Side-chain replacements in a nanobody designed against (-)-isopiperitenone reductase

Target, (-)-isopiperitenone reductase from Pentapetalae (possibly a single domain): MGSDGKHAAAERYAVVTGANKGIGLETVRQLASQGITVVLTARNEKRGLEATSKLQESGLSNVVFHQLDVLDTASVQDLAKFVQEKFGRLDILVREFNVTAKGVQSSKLRIHEEKHFGFFTMKMIKA

Starting nanobody (VHH, 123 residues): QVQLVESGGGLVQAGGSLRLSCAASGRTSRIYVMGWFRQAPGKERESVAAIRTYSGSTHYADSVKGRFTISRDNSKNTVYLQMNSLKPEDTAVYYCAADRGIGLRTESDADYWGQGTQVTVSS

The predicted pose of the binder on its target:
């Protein structure tokens, strides 16, 4: 066990974009069930807050909400400031993107892992 | 942003009871944990009890388990601390605190604080 086992679980933090429904929401649920602290983000604040409260009511106490419009520089900077202030690091960034195949649009996720938030930037969010 | 207002403190004899209230107002939708800290003269502010606003799960300091109960009225954004079997060592200023994160384990976790309410337990 040692003193470090507790730190490994408690020190991992994730941000998931577009996470008030669909694949993003399920990703939040799965990450949180593994003990990772997850910031659920969505452009629509009301829907994001509703999704977050439902996850917490279901027992996932390690999920919080922050509004995010990925196209808005100030919004991304506000999120980065929140993550720095509350957690001091970011380990996982999950981004939603759209893929069109055979005329059908679908959403997919891209996962980025980074040990230290100090280089968390607009490029990582917008890319 | 968020304002927290405590009430219910006072003077009580050892073995007695008090109920503290903390009403939250403002932009409370991102407050995920509310709770109570206390600070005796010359001591550090310490966590007493916390409650998660959506799940209702609670946490207590070992020194108050079985004697204190934290609860919340969702319709009023108000948390309560029922303090029973009070001891002189419970004498302190009690502060309501709120957190946008995942816990109120230490003073630095809190985003918002109330003004404090004095609880004095005489022997």
């Amino acid at each position: 066990m040692g003193s470090d086992g507790k730190h490994a679980a408690a020190e991992r933090y994730a941000v998931v974009t577009g996470a008030n429904k669909g694949i993003g929401l399920e990703t939040v649920r799965q990450l949180a069930s593994q003990g990772i602290t997850v910031v659920l983000t969505a452009r629509n604040e009301k829907r994001g807050l509703e999704a977050t409260s439902k996850l917490q009511e279901s027992g996932l106490s390690n999920v919080v909400f922050h509004q995010l419009d990925v196209l808005d520089t100030a919004s991304v900077q506000d999120l980065a400031k929140f993550v720095q202030e509350k957690f001091g690091r970011l380990d996982i960034l999950v981004r939603e993107f759209n893929v069109t195949a055979k005329g059908v649009q679908s959403s997919k996720l891209r996962i980025h892992e980074e040990k230290h938030f100090g280089f968390f930037t607009m490029k990582m969010i917008k890319a | 942003q968020v304002q927290l207002v405590e009430s219910g403190g006072g003077l009580v004899q050892a073995g007695g009871s008090l109920r503290l209230s903390c009403a939250a107002s403002g932009r409370t939708s991102r407050i995920y944990v509310m709770g109570w800290f206390r600070q005796a003269p010359g001591k550090e502010r310490e966590s007493v009890a916390a409650i998660r606003t959506y799940s209702g799960s609670t946490h207590y300091a070992d020194s108050v388990k079985g004697r204190f109960t934290i609860s919340r009225d969702n319709s009023k954004n108000t948390v309560y601390l029922q303090m029973n079997s009070l001891k002189p060592e419970d004498t302190a200023v009690y502060y309501c605190a709120a957190d946008r994160g995942i816990g109120l384990r230490t003073e630095s976790d809190a985003d918002y604080w109330g003004q404090g309410t004095q609880v004095t337990v005489s022997s």

The site comprised two helical stretches of the target, around Leu49 and Lys86, and a strand carrying Val64, Phe65 and His66. Initially, the nanobody's CDR1 loop met the strand and the Leu49 helix, CDR2 lay against target Ser53 and Ser61, and CDR3 reached target Phe82 and Lys86. Residues are numbered sequentially along each chain. All structures and outcomes described here were predicted computationally, and none was checked by experiment. Each mutant was made from, and compared with, the working design, meaning the best one up to that point.

1. R30G was predicted to be harmful. In the starting nanobody, Arg30 of CDR1 hydrogen-bonded to the backbone of target Phe65 and rested against His66. With glycine, the nanobody could not be placed reliably, suggesting that the long side chain had helped tether CDR1 to the strand. The starting sequence remained the working design.

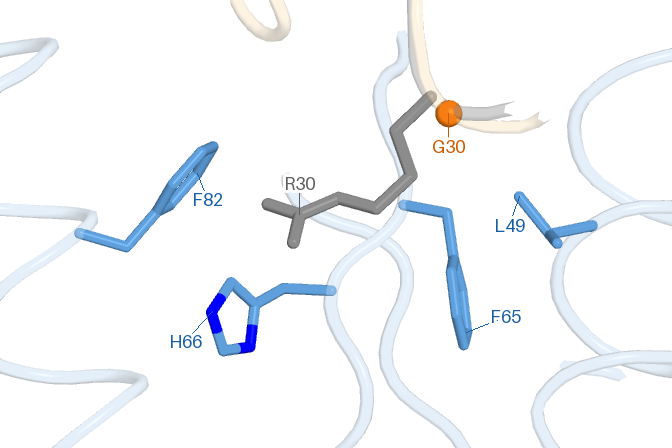
R30G near target Leu49, Phe65, His66 and Phe82, with the old side chain gray, the new one orange and target residues blue. Throughout, dashed lines are the polar contacts of just the one model drawn; some don't hold up in repeat predictions, and the text doesn't count them.

2. The combination of R30K, I31L and S55G was predicted to be very harmful. Besides Arg30, it replaced Ile31 of CDR1, which had no consistent target partner, and Ser55 of CDR2, which only grazed target Gln56. No dependable binding mode emerged. Lysine kept the charge of arginine but may have missed its hydrogen-bonding geometry, although the three effects could not be separated.

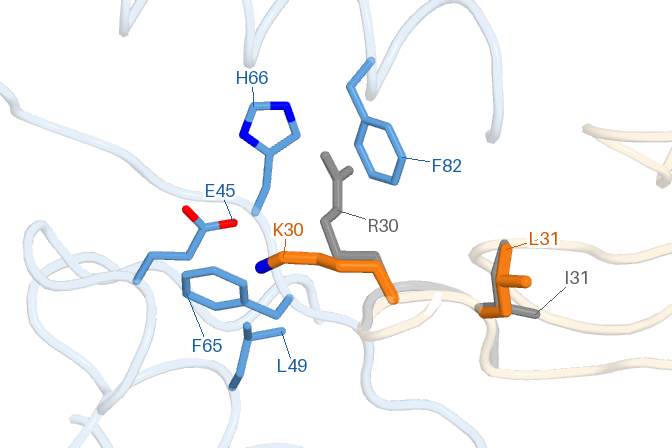
R30K and I31L, overlaid on the earlier pose, with target Glu45, Leu49, Phe65 and His66.

3. Severe harm was predicted for I31L, S57R and R100L together. Of the nanobody residues replaced, only Arg100 of CDR3 had made a steady contact, lying against target Phe82. Leucine can pack against an aromatic ring but is shorter and uncharged. Whether that mattered was unclear, as the mutant's position on the target was uncertain.

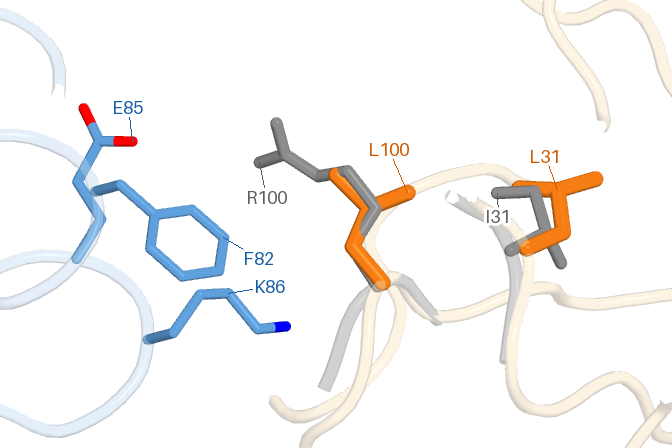
R100L and I31L, overlaid on the earlier pose, with target Phe82, Glu85 and Lys86.

4. A mutant carrying R27I, R30G and Y54P was predicted to be highly harmful. It gave up the salt bridge from Arg27 of CDR1 to target Glu45, the strand contacts of Arg30, and the packing of Tyr54 of CDR2 against target Ser53. Proline may also have constrained CDR2. No convincing complex formed in the model, plausibly because several attachments were removed at once.

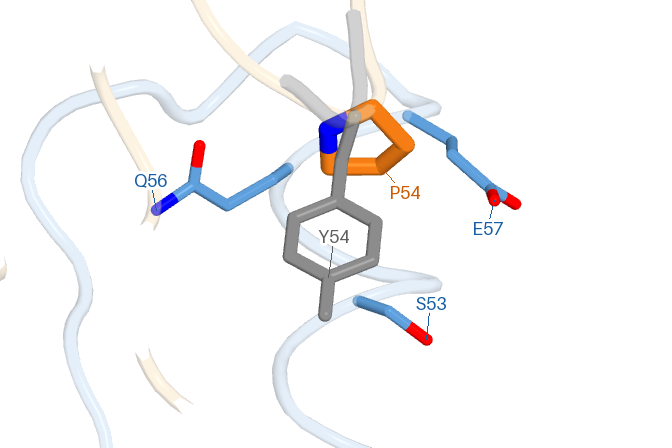
Y54P, overlaid on the earlier pose, with target Ser53, Gln56 and Glu57.

5. For D109T, the predicted effect was harmful. Asp109 of CDR3 had made a backbone hydrogen bond to target Lys86, and the mutant lacked a well-defined placement. Threonine could in principle make the same bond, so the contacts did not explain the result. Its branched side chain may have altered the preferred shape of the loop.

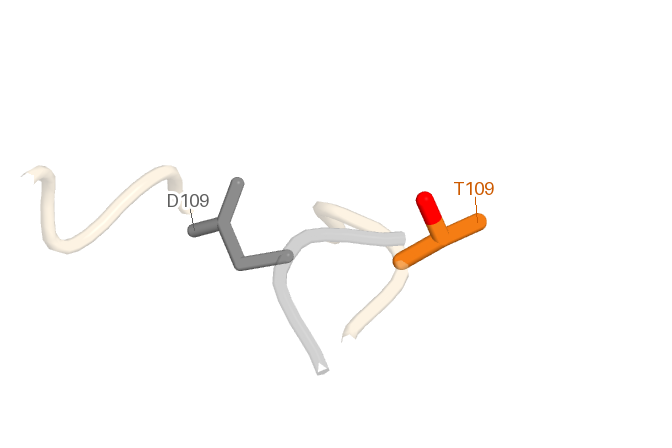
D109T, with no target residue close enough to be drawn.

6. S29G was predicted to be helpful. Ser29 of CDR1 had rested against target Leu49, which glycine only brushed. Meanwhile, nanobody Arg30 gained packing against target Phe65, and nanobody Asp111 stopped packing against target Lys86. The backbone freedom of glycine may have let its neighbour settle more closely onto the strand. This mutant became the working design.

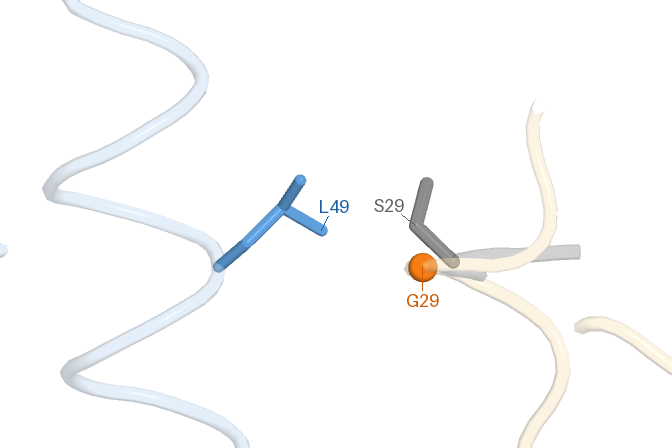
S29G beside target Leu49.

7. S108A was predicted to be harmless, leaving the design essentially unchanged. Neither serine nor alanine at this CDR3 position engaged the target steadily, so the hydroxyl appeared dispensable in this arrangement. A new hydrogen bond from nanobody Arg52 to target Gln56 brought no clear advantage, and the replacement was not kept.

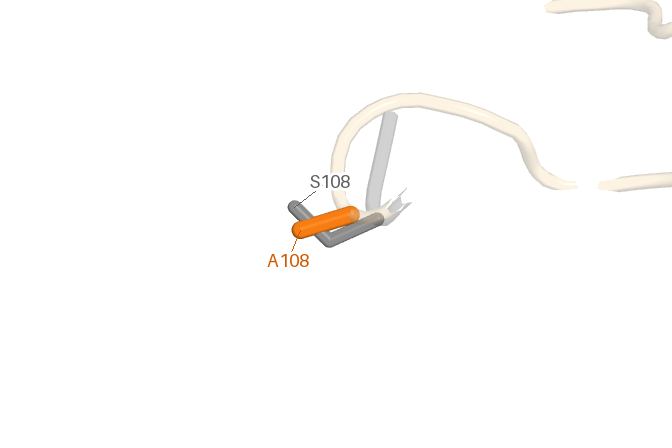
S108A, with no target residue near enough to be shown.

8. The charge reversal R30E was predicted to be harmful. Glutamate still lay against target Phe65 but lost the hydrogen bond to its backbone and the packing against His66. It also placed a negative charge near target Glu45. Repulsion and the missing hydrogen-bond donor probably outweighed the restored packing of nanobody Asp111 against target Lys86.

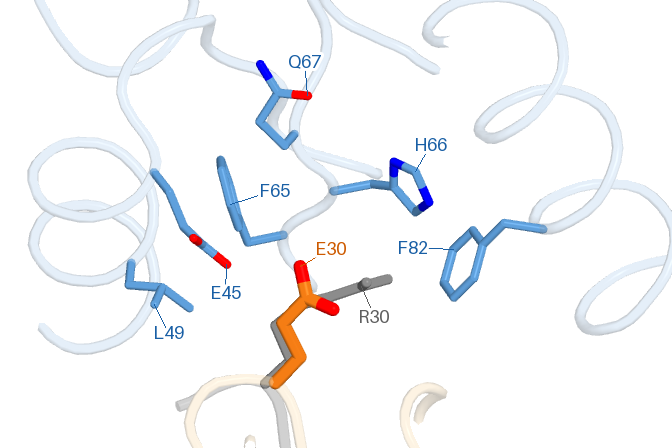
R30E among target Glu45, Leu49, Phe65, His66 and Gln67.

9. Together, R30K, Y54F and S108A were predicted to be strongly harmful. In the working design, Arg30 held the target strand while Tyr54 lay across target Ser53, Gln56 and Glu57. The mutant had no trustworthy orientation. Since S108A alone had been harmless, loss of the guanidinium group or the tyrosine hydroxyl seemed the likelier cause.

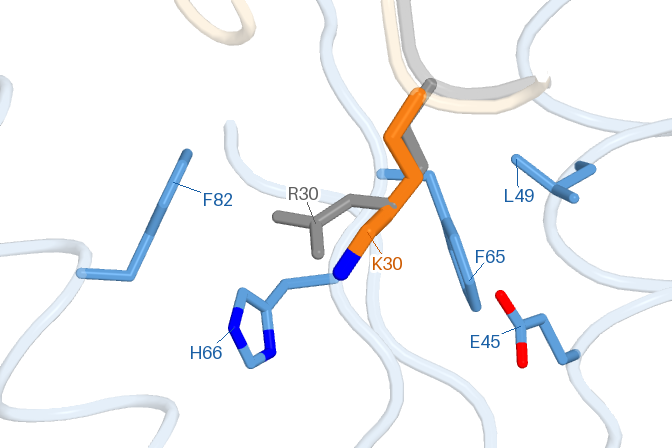
R30K with target Glu45, Leu49, Phe65, His66 and Phe82.

10. On its own, R30K was predicted to be very harmful. Lysine made only glancing contact with target Glu45 and His66, reproducing neither the hydrogen bond nor the packing of arginine at target Phe65. The nanobody shifted, and a new salt bridge from its Arg100 to target Glu85 did not compensate. Positive charge alone therefore appeared insufficient at position 30 in this background.

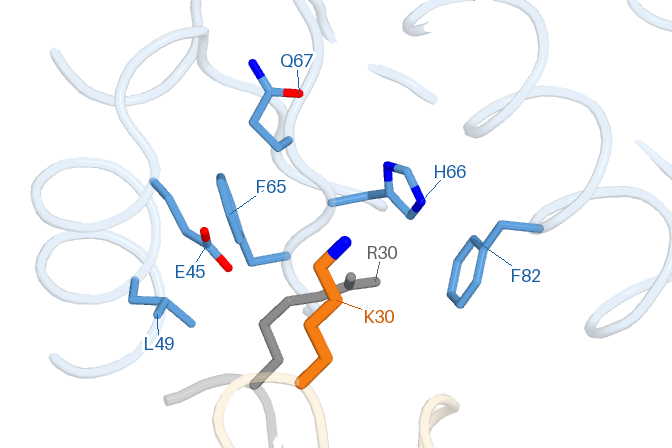
R30K with target Glu45, Leu49, Phe65, His66 and Gln67.

11. The mutant combining G29F, R30K and Y54F was predicted to be helpful. The nanobody moved on the target, with Phe29 only skimming target Glu45 and Lys30 only skimming target His66. Whereas Tyr54 had covered target Ser53, Gln56 and Glu57, Phe54 lay against Leu49 and Glu50, where the leucine offered a suitable partner for a nonpolar ring. Tyr32 of CDR1 left target Thr52, Gln56 and Val64, packing instead against Leu49 and Phe65 and hydrogen-bonding to Glu45. This rearrangement may have made Arg30 unnecessary. The contrast with mutant 9 pointed towards Phe29, but position 108 also differed, and the faint contact of Phe29 did not explain the gain. All three replacements entered the working design.

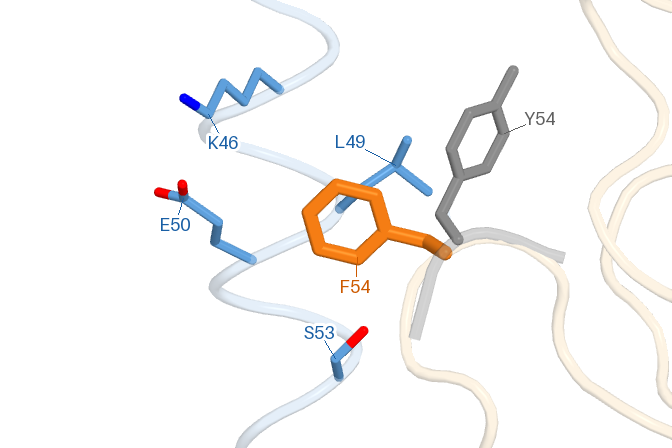
Y54F, with the old binder overlaid on the new pose, near target Lys46, Leu49, Glu50 and Ser53.

12. R52H was predicted to do severe harm. Arg52 of CDR2 had leaned against target Gln56, and with histidine no reliable placement was found. The shorter, mostly neutral ring may have failed to span the gap, although this modest contact hardly accounted for so large an effect.

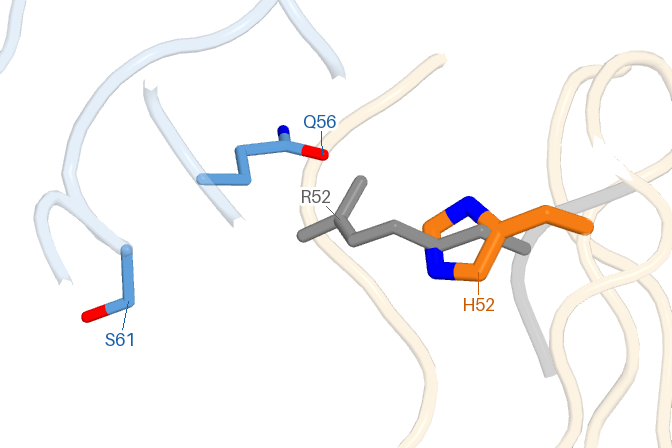
R52H near target Gln56 and Ser61.

13. F54Y, D109E and A110V were jointly predicted to be very harmful. Tyr54 stayed against target Leu49 and Glu50 and also reached Ser53. In CDR3, Glu109 kept the backbone hydrogen bond to target Lys86, while Val110 lost the light contact that alanine had made with it. Nanobody Asp99 even gained a salt bridge to that lysine, and the like charge of nanobody Arg100 was no longer close to it. These mostly favourable changes did not explain the outcome.

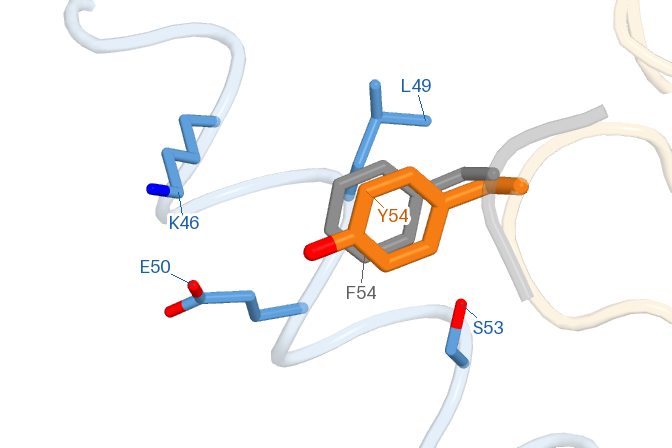
F54Y with target Lys46, Leu49, Glu50 and Ser53.

14. The prediction for Y32L, R100K and S108R was one of severe harm. Tyr32 had linked the target's Leu49 helix and strand, Arg100 had packed against target Phe82 and paired with Glu85, and Ser108 had made a backbone hydrogen bond to target Lys86. An arginine at 108 might have been repelled by that lysine, but the mutant's pose was too uncertain to show this.

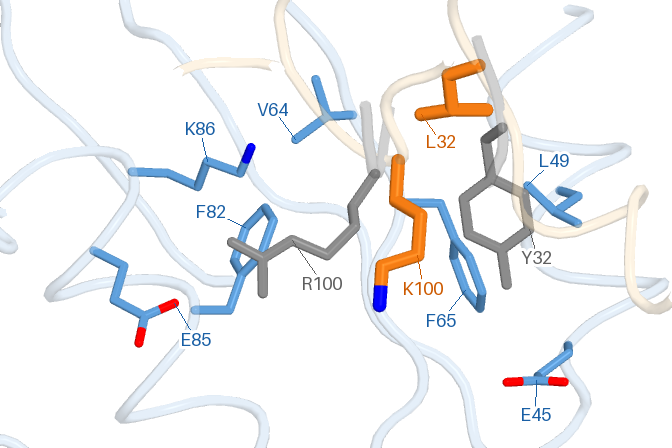
Y32L and R100K with target Glu45, Leu49, Phe65, Phe82, Glu85 and Lys86.

15. The single replacement F54N was predicted to be highly harmful. It exchanged the ring lying against target Leu49 and Glu50 for a small polar amide, and the nanobody no longer adopted a clear binding mode. This part of the helix appeared to need a broad nonpolar surface from CDR2.

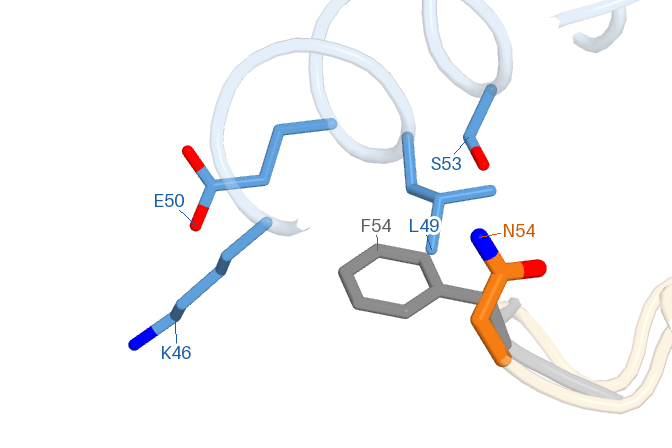
F54N, overlaid on the earlier pose, with target Lys46, Leu49, Glu50 and Ser53.

16. Y32L alone was predicted to be very harmful. Leucine, although hydrophobic, had neither a hydroxyl to offer target Glu45 nor a flat ring to set against target Leu49 and Phe65, and the complex became poorly defined. This replacement could thus have sufficed for the harm in mutant 14. Whether the ring or the hydroxyl mattered more remained open.

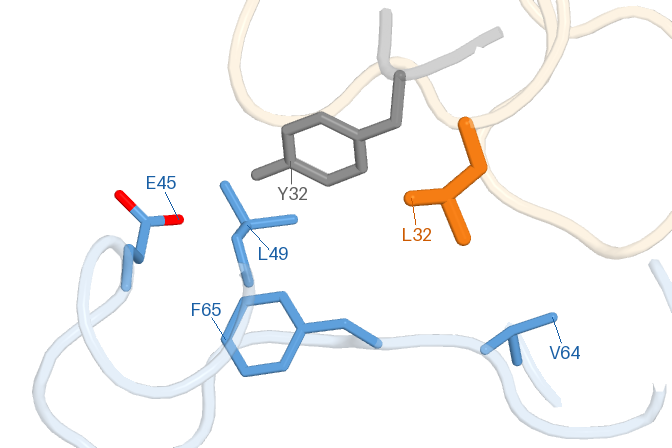
Y32L with target Glu45, Leu49, Val64 and Phe65.

17. Combining R52Q, R100K and D111F was predicted to be strongly harmful. These replacements altered the nanobody's partners for target Gln56, Phe82 and Glu85, and removed the carboxylate with which Asp111 of CDR3 had formed a salt bridge to target Lys86. No credible pose remained. Loss of that charge pair was a plausible contributor, but was not isolated.

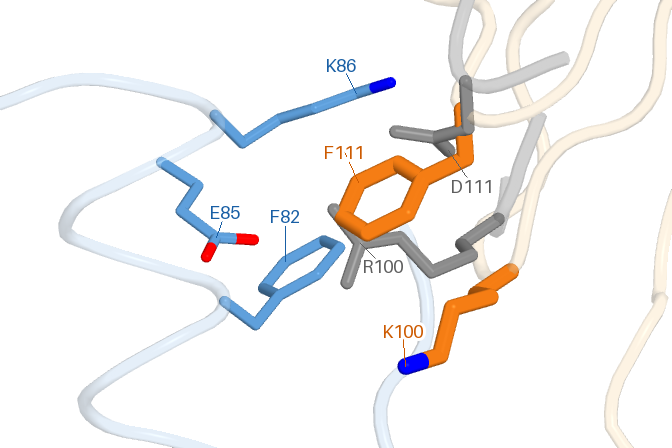
R100K and D111F with target Phe82, Glu85 and Lys86.

18. Great harm was predicted for F54A, G101E and I102W together. Alanine removed the CDR2 ring from target Leu49 and Glu50. In CDR3, Gly101 had just reached target Val64, and Ile102 had nestled among target Val64, Phe82, Lys86 and Phe87. A charge and a bulky indole may have fitted this largely nonpolar patch poorly. However, the mutant could not be positioned reliably, and losing Phe54 might have been enough.

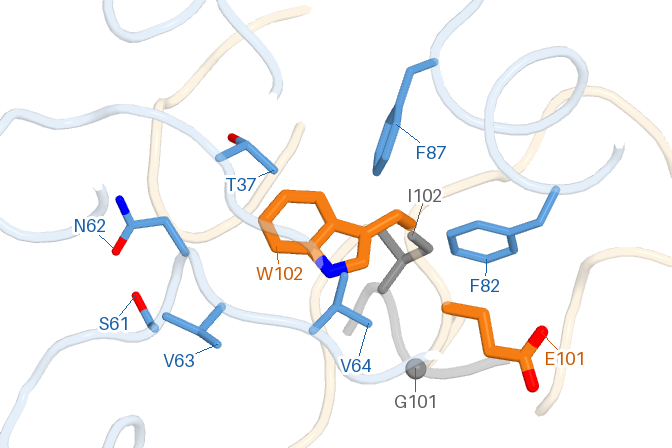
I102W and G101E with target Thr37, Asn62, Val64, Phe82 and Phe87.

The best design overall was mutant 11: QVQLVESGGGLVQAGGSLRLSCAASGRTFKIYVMGWFRQAPGKERESVAAIRTFSGSTHYADSVKGRFTISRDNSKNTVYLQMNSLKPEDTAVYYCAADRGIGLRTESDADYWGQGTQVTVSS

It differed from the start by S29F (reached through glycine), R30K and Y54F. It was predicted to be far better than the starting nanobody, with moderate confidence in the modelled interface.

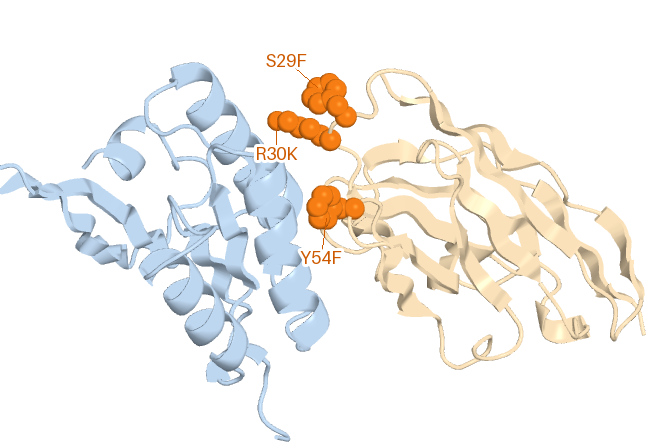
The final complex, with the target pale blue, the nanobody pale orange and the side chains that differ from the start as orange spheres.

Overall, the predictions favoured a binder that set aromatic side chains around target Leu49. These were a tyrosine at position 32, which also packed against target Phe65 and hydrogen-bonded to Glu45, and a phenylalanine at 54, which also lay against target Glu50. Arginine was preferred to histidine at 52, beside target Gln56. In CDR3, the best design placed an aliphatic Ile102 against target Val64, Phe82 and Phe87, a basic Arg100 opposite target Glu85, and an acidic Asp111 opposite target Lys86, which also made backbone hydrogen bonds with nanobody Ser108 and Asp109. The side-chain preferences at 100, 102 and 111 were less certain, because these were replaced only in combinations.

The predictions disfavoured leucine at 32, a small polar residue at 54 and, in the original pose, threonine at 109. That pose also favoured arginine at 30 over glycine, glutamate or lysine, and lysine was accommodated only alongside Phe29 and Phe54 in a shifted pose. Even conservative replacements therefore had to be judged together with their neighbours and the predicted orientation of the binder.